# Changing a nanobody against an Actinomycetes protein

The target is an unannotated protein from an Actinomycetes bacterium.

Target sequence: MITMITKSGATNQIPCVGGVVVHEGKLLIVRRANEPGAGRWSIPGGRVEPGETHSQACVREVYEETGVEVMAGRILGSVERPSPSGGTYSIDDFSCVLVGPAQLTAGDDADEARWVTLSELESLPTVDGLLTELKSWYVFDSMV

Starting nanobody, numbered sequentially along the chain: EVQLVESGGGLVQAGGSLRLSCVASGITVEDAALAWYRQPPGNERDWVATIVDDIIKYADSVKGRFTVSRDNAKNTLYLQMNSLEPEDTATYYCWDDFHQIWGQGTLVTVSS

Computed backbone of the complex, before any changes:
Amino acid sequence: MITMITKSGATNQIPCVGGVVVHEGKLLIVRRANEPGAGRWSIPGGRVEPGETHSQACVREVYEETGVEVMAGRILGSVERPSPSGGTYSIDDFSCVLVGPAQLTAGDDADEARWVTLSELESLPTVDGLLTELKSWYVFDSMV
Amino acid sequence: EVQLVESGGGLVQAGGSLRLSCVASGITVEDAALAWYRQPPGNERDWVATIVDDIIKYADSVKGRFTVSRDNAKNTLYLQMNSLEPEDTATYYCWDDFHQIWGQGTLVTVSS
């Protein structure tokens, strides 16, 4: 029996956040630049930095990756992903509300950020588990 | 069924004030993520303000002049508009972010 150690160990947890932003039936997504999942689409997100709350990290990451400003609402759920360095990303995913223009600064229809309908999302190469997680949080109900 | 019904629009002189109402049904405004948007004639819909919980954010163009509030007993969201300018002329819409629902809009015309 192998010891279950790294998944729950505090020293191996890397706090991360993700932002679920839906506006006028479209979901905000970004294309991953780095492994794991390079070239696949996901919700915007990243690591929590020293001195910020998880909500603040979420707002910052959405802005950095897409150029849009949001308010972070409630946590929809948390997921764990293995990190390339051997630890575990512990990801809190927030429901976010757009507060400002919807124009994507970095993504002027470029590869890195898009607003997508549900059918567009389903046709894209997304990171493993993304569609299942969004469905479990009823995000698709907002993407009519 | 979620419905949002705006009212209170009209003609007002520059420098004047107006209060818009958005009466909600099918949701509780206290628990909702709600916003005001406006669409100037011949232009795209612009974000005005959003309230989530008790945190309110405003577009720069309206800060200090517009105030969002709620009356939970009447299930109503308000937009108090002061120091109105001709550039504030627009159809104003209430928006429920969770359900992705617009109201019908109420027209505000600010004359010089």

Every structure and binding outcome here comes from computation, and none has been measured.

1. What does T50I do in the binder's CDR2? It is predicted to impair binding severely. In the parent sequence, T50 rests against the target's M71 and V99, a greasy pair that might seem to suit isoleucine. Yet the variant cannot be placed reliably on the target. The site may lack room for the extra bulk, or threonine's hydroxyl may matter.

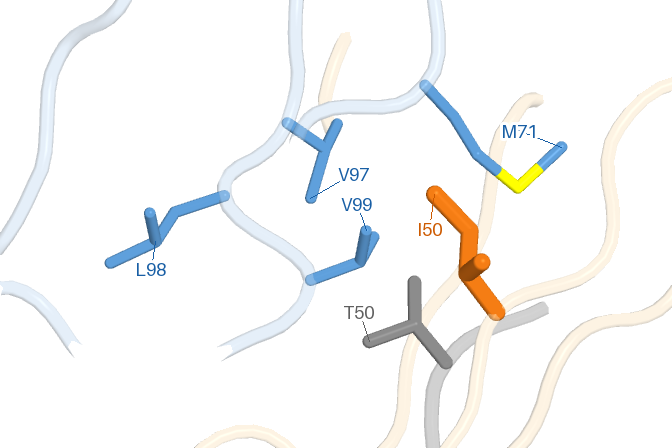
T50I beside target M71, V97 and V99, with the old side chain in gray, the new one in orange and target residues in blue. These views use one predicted model apiece and draw its polar contacts as dashes; the text goes by what most predictions agree on, which may be fewer bonds.

2. How does T50R fare at the same position? Predicted affinity is far lower, and no dependable binding arrangement emerges. Arginine is long and charged, so it is plausibly hard to accommodate where threonine meets the target's nonpolar M71 and V99.

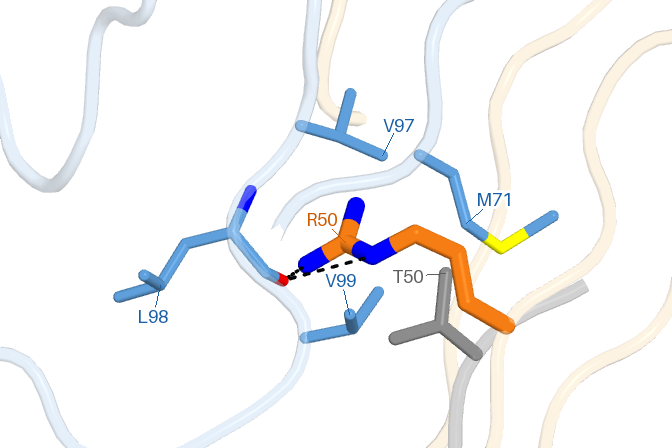
T50R with target M71, V97, L98 and V99.

3. What happens with T50Y+W95R+D97Y+F98Y, spanning CDR2 and CDR3? The modelled interaction gets much weaker. Besides T50, this replaces W95, which lies against target H23, D97, which meets target V97, and F98, whose backbone hydrogen-bonds to target S142. The variant's position is too uncertain to read new contacts, and no single change can be blamed.

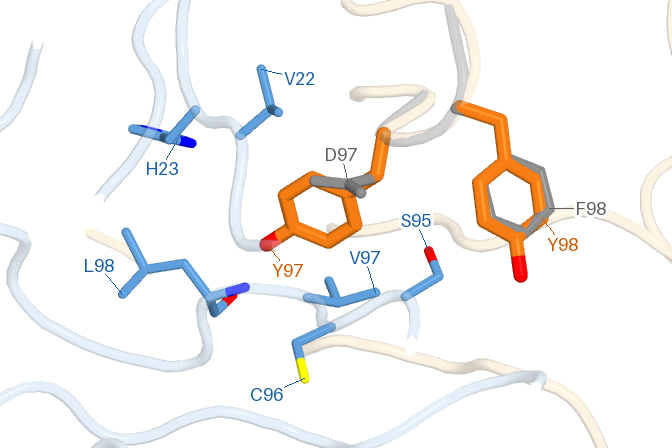
D97Y and F98Y laid onto the parent sequence's pose, near target V22, H23 and S95 to L98.

4. What about D97V alone in CDR3? Computed binding goes down sharply. The binder's D97 touches the target's V97, so pairing two valines sounds reasonable, but no convincing complex results. One possibility is that this loop position needs a polar side chain or tolerates branching near the backbone poorly.

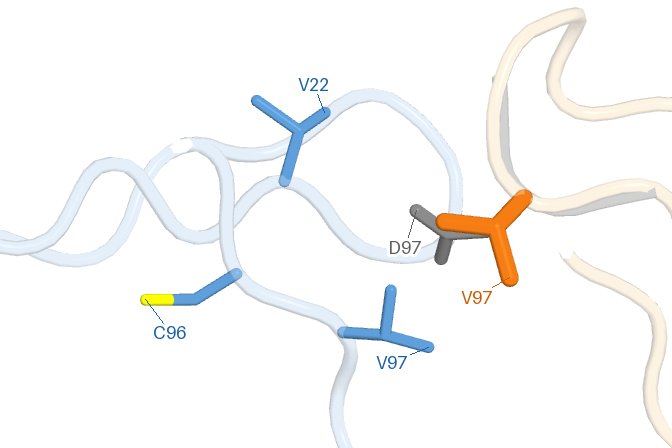
D97V laid onto the parent sequence's pose, with target V22, C96 and V97.

5. Where does V29F+A32R+D97E+F98D lead? It is expected to reduce affinity. Binder positions 29 and 32, in CDR1, make no consistent target contact before or after, and E97 meets target V97 as aspartate does. The backbone hydrogen bond from F98 to target S142 gives way to a glancing touch from D98, which may contribute, though the changes are not separated.

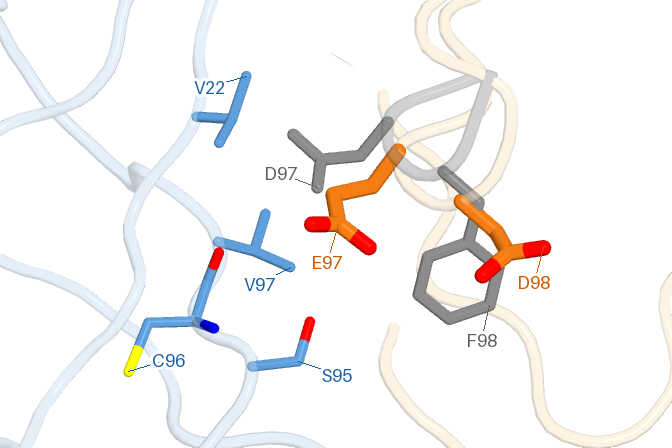
D97E and F98D near target V22, S95, C96 and V97.

6. What does A33V do in CDR1? It is predicted to improve binding, and this variant becomes the parent sequence. Alanine only grazes target V97, whereas valine sits against it, and the binder's T50 now reaches that residue too. The two added methyl groups probably fill a small gap beside a hydrophobic side chain.

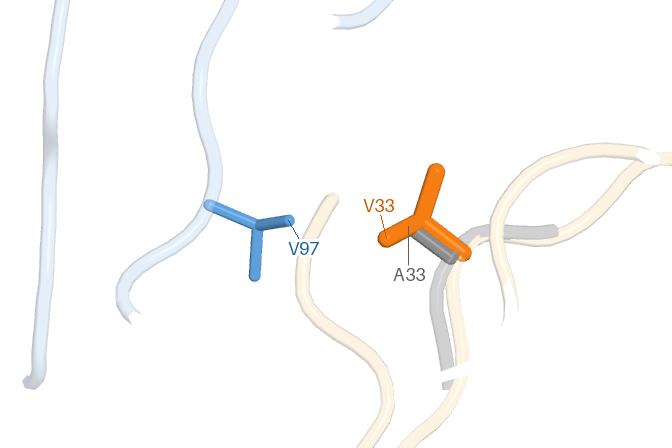
A33V next to target V97.

7. How does T50V+I55V+K57Y+D97E compare with that parent sequence? Predicted affinity is much lower. The binder's T50, I55 and K57 all lean on target M71, and D97 on target V97, while the variant has no trustworthy placement. Valine is about the size of threonine, which hints that size is not the whole story at position 50, but the other changes could equally be responsible.

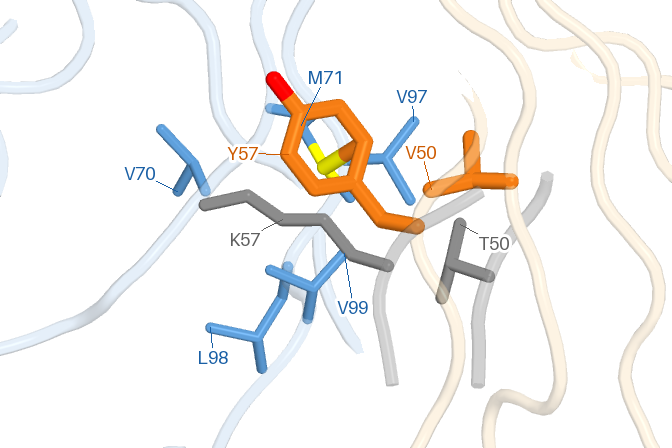
T50V and K57Y with target V70, M71, V97 and V99.

8. And T50I+V52I+K57N+W95I? The modelled interaction gets far weaker. These changes disturb both the CDR2 residues around target M71 and the tryptophan against target H23 and E24, leaving no well-defined complex. T50I is damaging by itself in the first variant, so it is a likely contributor.

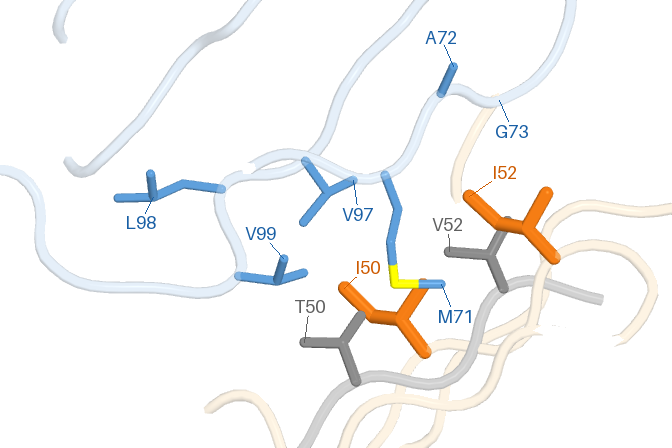
T50I and V52I beside target M71 to G73 and V97 to V99.

9. What is the effect of V33M in CDR1? Computed binding goes down. Methionine contacts target V97 just as valine does, so the contacts alone do not explain the loss. A compact side chain may fit this spot at less cost than a long, flexible one.

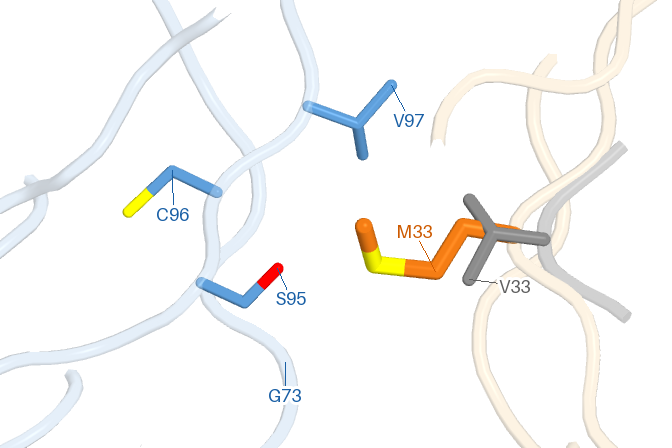
V33M with target G73, S95, C96 and V97.

10. How does V52L play out in CDR2? It is expected to enhance affinity, and it joins V33 in the parent sequence. Leucine keeps valine's contact with target M71 and extends to target G73. Because glycine has no side chain, the longer leucine can plausibly settle against the exposed backbone of that strand.

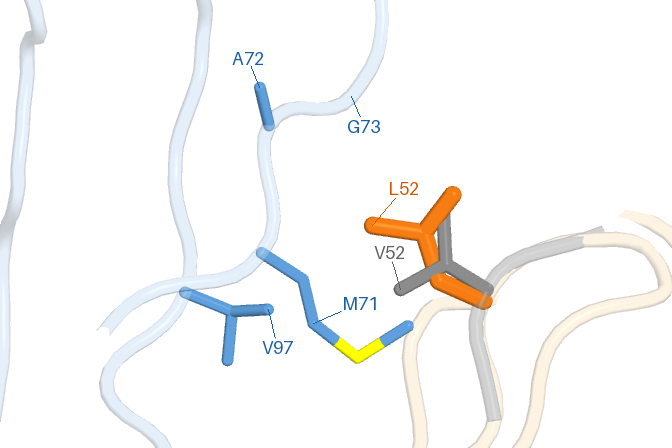
V52L near target M71, A72, G73 and V97.

11. What comes of V33A+L52V+D97N+F98Y? The set is predicted to impair binding. The two reversions loosen the contact with target V97 and remove leucine's reach to target G73. In CDR3, N97 adds a hydrogen bond to the backbone of target C96, while Y98 lies against target G73, R74 and S95 and bonds to the R74 backbone. However, the binder's W95 and Q100 both leave target H23, and Q100 loses its bond to target E24. The new contacts may come at the expense of more useful ones.

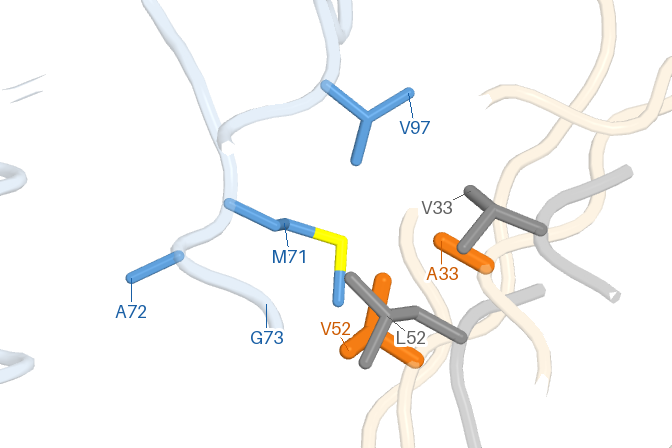
L52V and V33A with target M71, A72, G73 and V97.

12. How does the binder respond to T50A+D97L+F98L+Q100H? Computed binding goes down steeply, with no reliable arrangement on the target. In the parent sequence, Q100 hydrogen-bonds to the backbone of target V22, E24 and G25, a pattern that histidine's ring would probably struggle to copy. Alanine also offers less surface to target M71, V97 and V99, so the cause remains open.

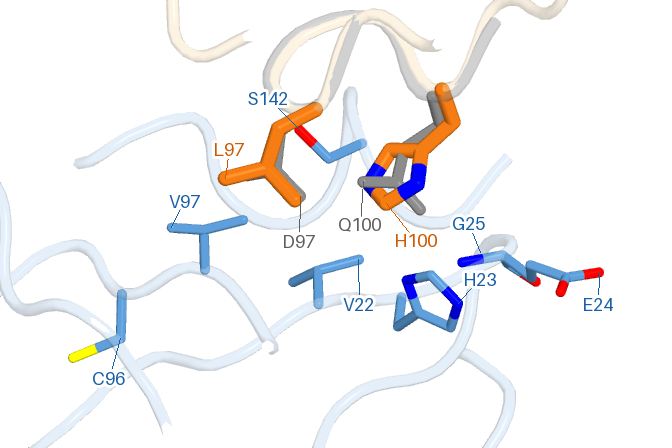
Q100H and D97L laid onto the parent sequence's pose, near target V22 to G25, V97 and S142.

13. What does V33A+I55S+D97N+H99N produce? Predicted affinity is higher, and all four changes enter the parent sequence. The contacts do not explain it. A33 and S55 only brush target V97 and M71, respectively, N97 stays against target V97, and binder position 99 still has no steady partner. The binder's T50 loses target V97, L52 loses target G73, and F98 loses its bond to target S142. Removing aspartate's charge beside a hydrophobic residue could help, but D97N is never tested alone and also appears in the eleventh variant, where computed binding falls.

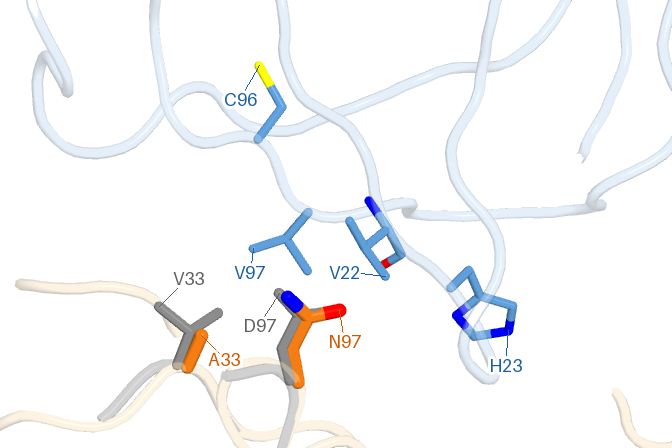
D97N and V33A with target V22, H23, C96 and V97.

14. What follows from W95F in CDR3? The modelled interaction gets weaker. Tryptophan covers target H23 and E24, whereas phenylalanine makes only faint contact with H23. An aromatic ring alone seems insufficient, and the larger double ring is probably needed to span the gap.

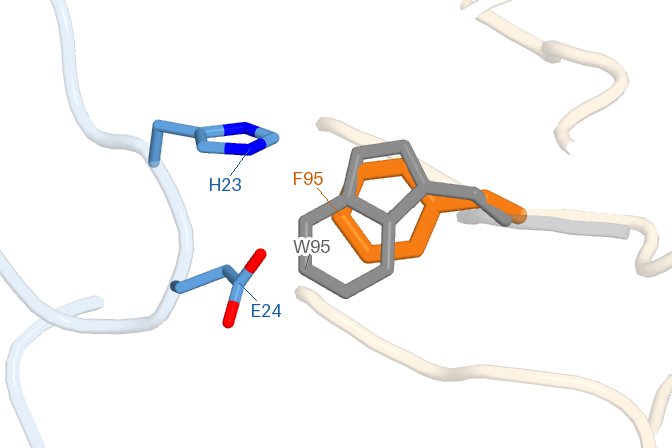
W95F beside target H23 and E24.

15. What does A33P do in CDR1? Predicted affinity is about the same, so the parent sequence keeps alanine. Proline skims target V97 much as alanine does, which may be why the exchange matters little. The binder's Q100 gains contact with target S142, without clear benefit.

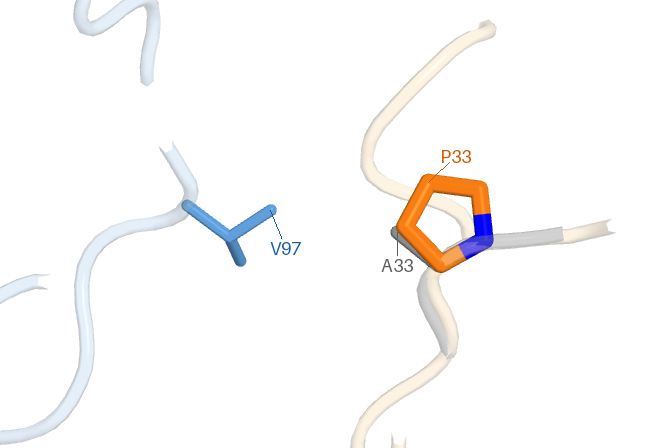
A33P next to target V97.

16. How about S55N in CDR2? Computed binding is essentially unchanged, and serine stays. Both polar side chains hardly reach target M71. The binder's F98 regains its backbone hydrogen bond to target S142, and Q100 touches S142 as well, suggesting that these contacts add little here.

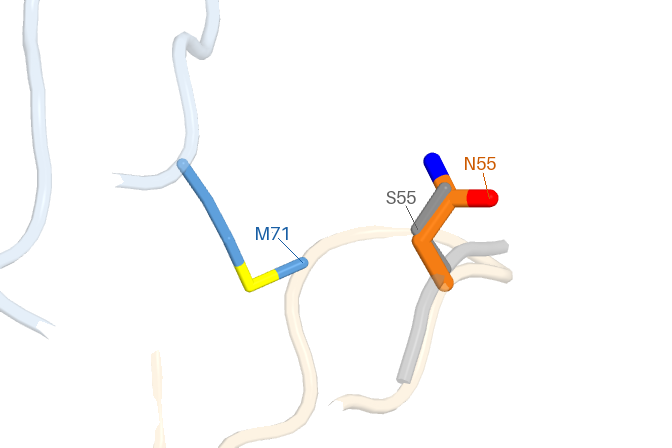
S55N next to target M71.

The best design overall is the thirteenth variant, whose predicted binding is far stronger than the starting nanobody's and whose interface is modelled with confidence. It carries V52L+I55S+D97N+H99N, with position 33 back at alanine.

Final sequence: EVQLVESGGGLVQAGGSLRLSCVASGITVEDAALAWYRQPPGNERDWVATILDDSIKYADSVKGRFTVSRDNAKNTLYLQMNSLEPEDTATYYCWDNFNQIWGQGTLVTVSS

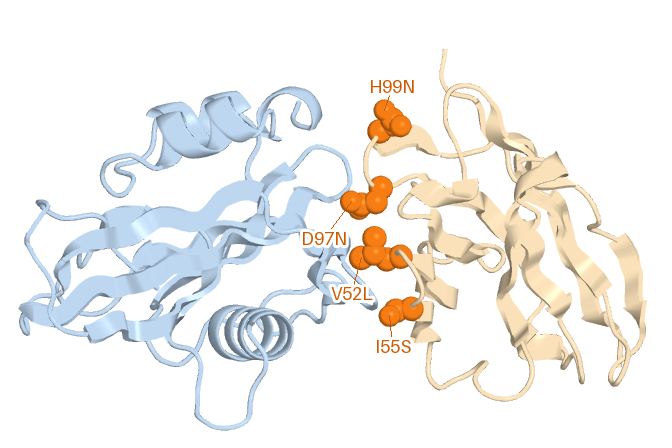
The whole final complex, with the target in pale blue, the binder in pale orange and side chains that differ from the start as orange spheres.

The predictions favor a binder that holds two patches of this target. The first is the hydrophobic surface around target M71, V97 and V99. The binder's T50, L52 and K57 gather around M71, with T50 also reaching V99 and framework W47 covering target V99 and G100. Leucine is preferred to valine at position 52. Position 50 is best left as threonine, since every variant replacing it has much lower predicted affinity, although only isoleucine and arginine are tested alone. Facing target V97, the favored designs have a small polar residue at binder position 97, asparagine in the best one, and a compact residue at 33.

The second patch runs from target V22 to G25. Here the predictions favor tryptophan at binder position 95 against H23 and E24, backed by framework W102 against E24. Glutamine at 100 supplies hydrogen bonds to the target backbone, though its contribution is not isolated.

The predictions argue against isoleucine or arginine at binder position 50, valine at 97, methionine at 33 and a smaller ring at 95. Position 55 accepts serine or asparagine about equally. Added contacts are no guarantee of stronger modelled binding, especially when they come with a looser hold on target H23 and E24.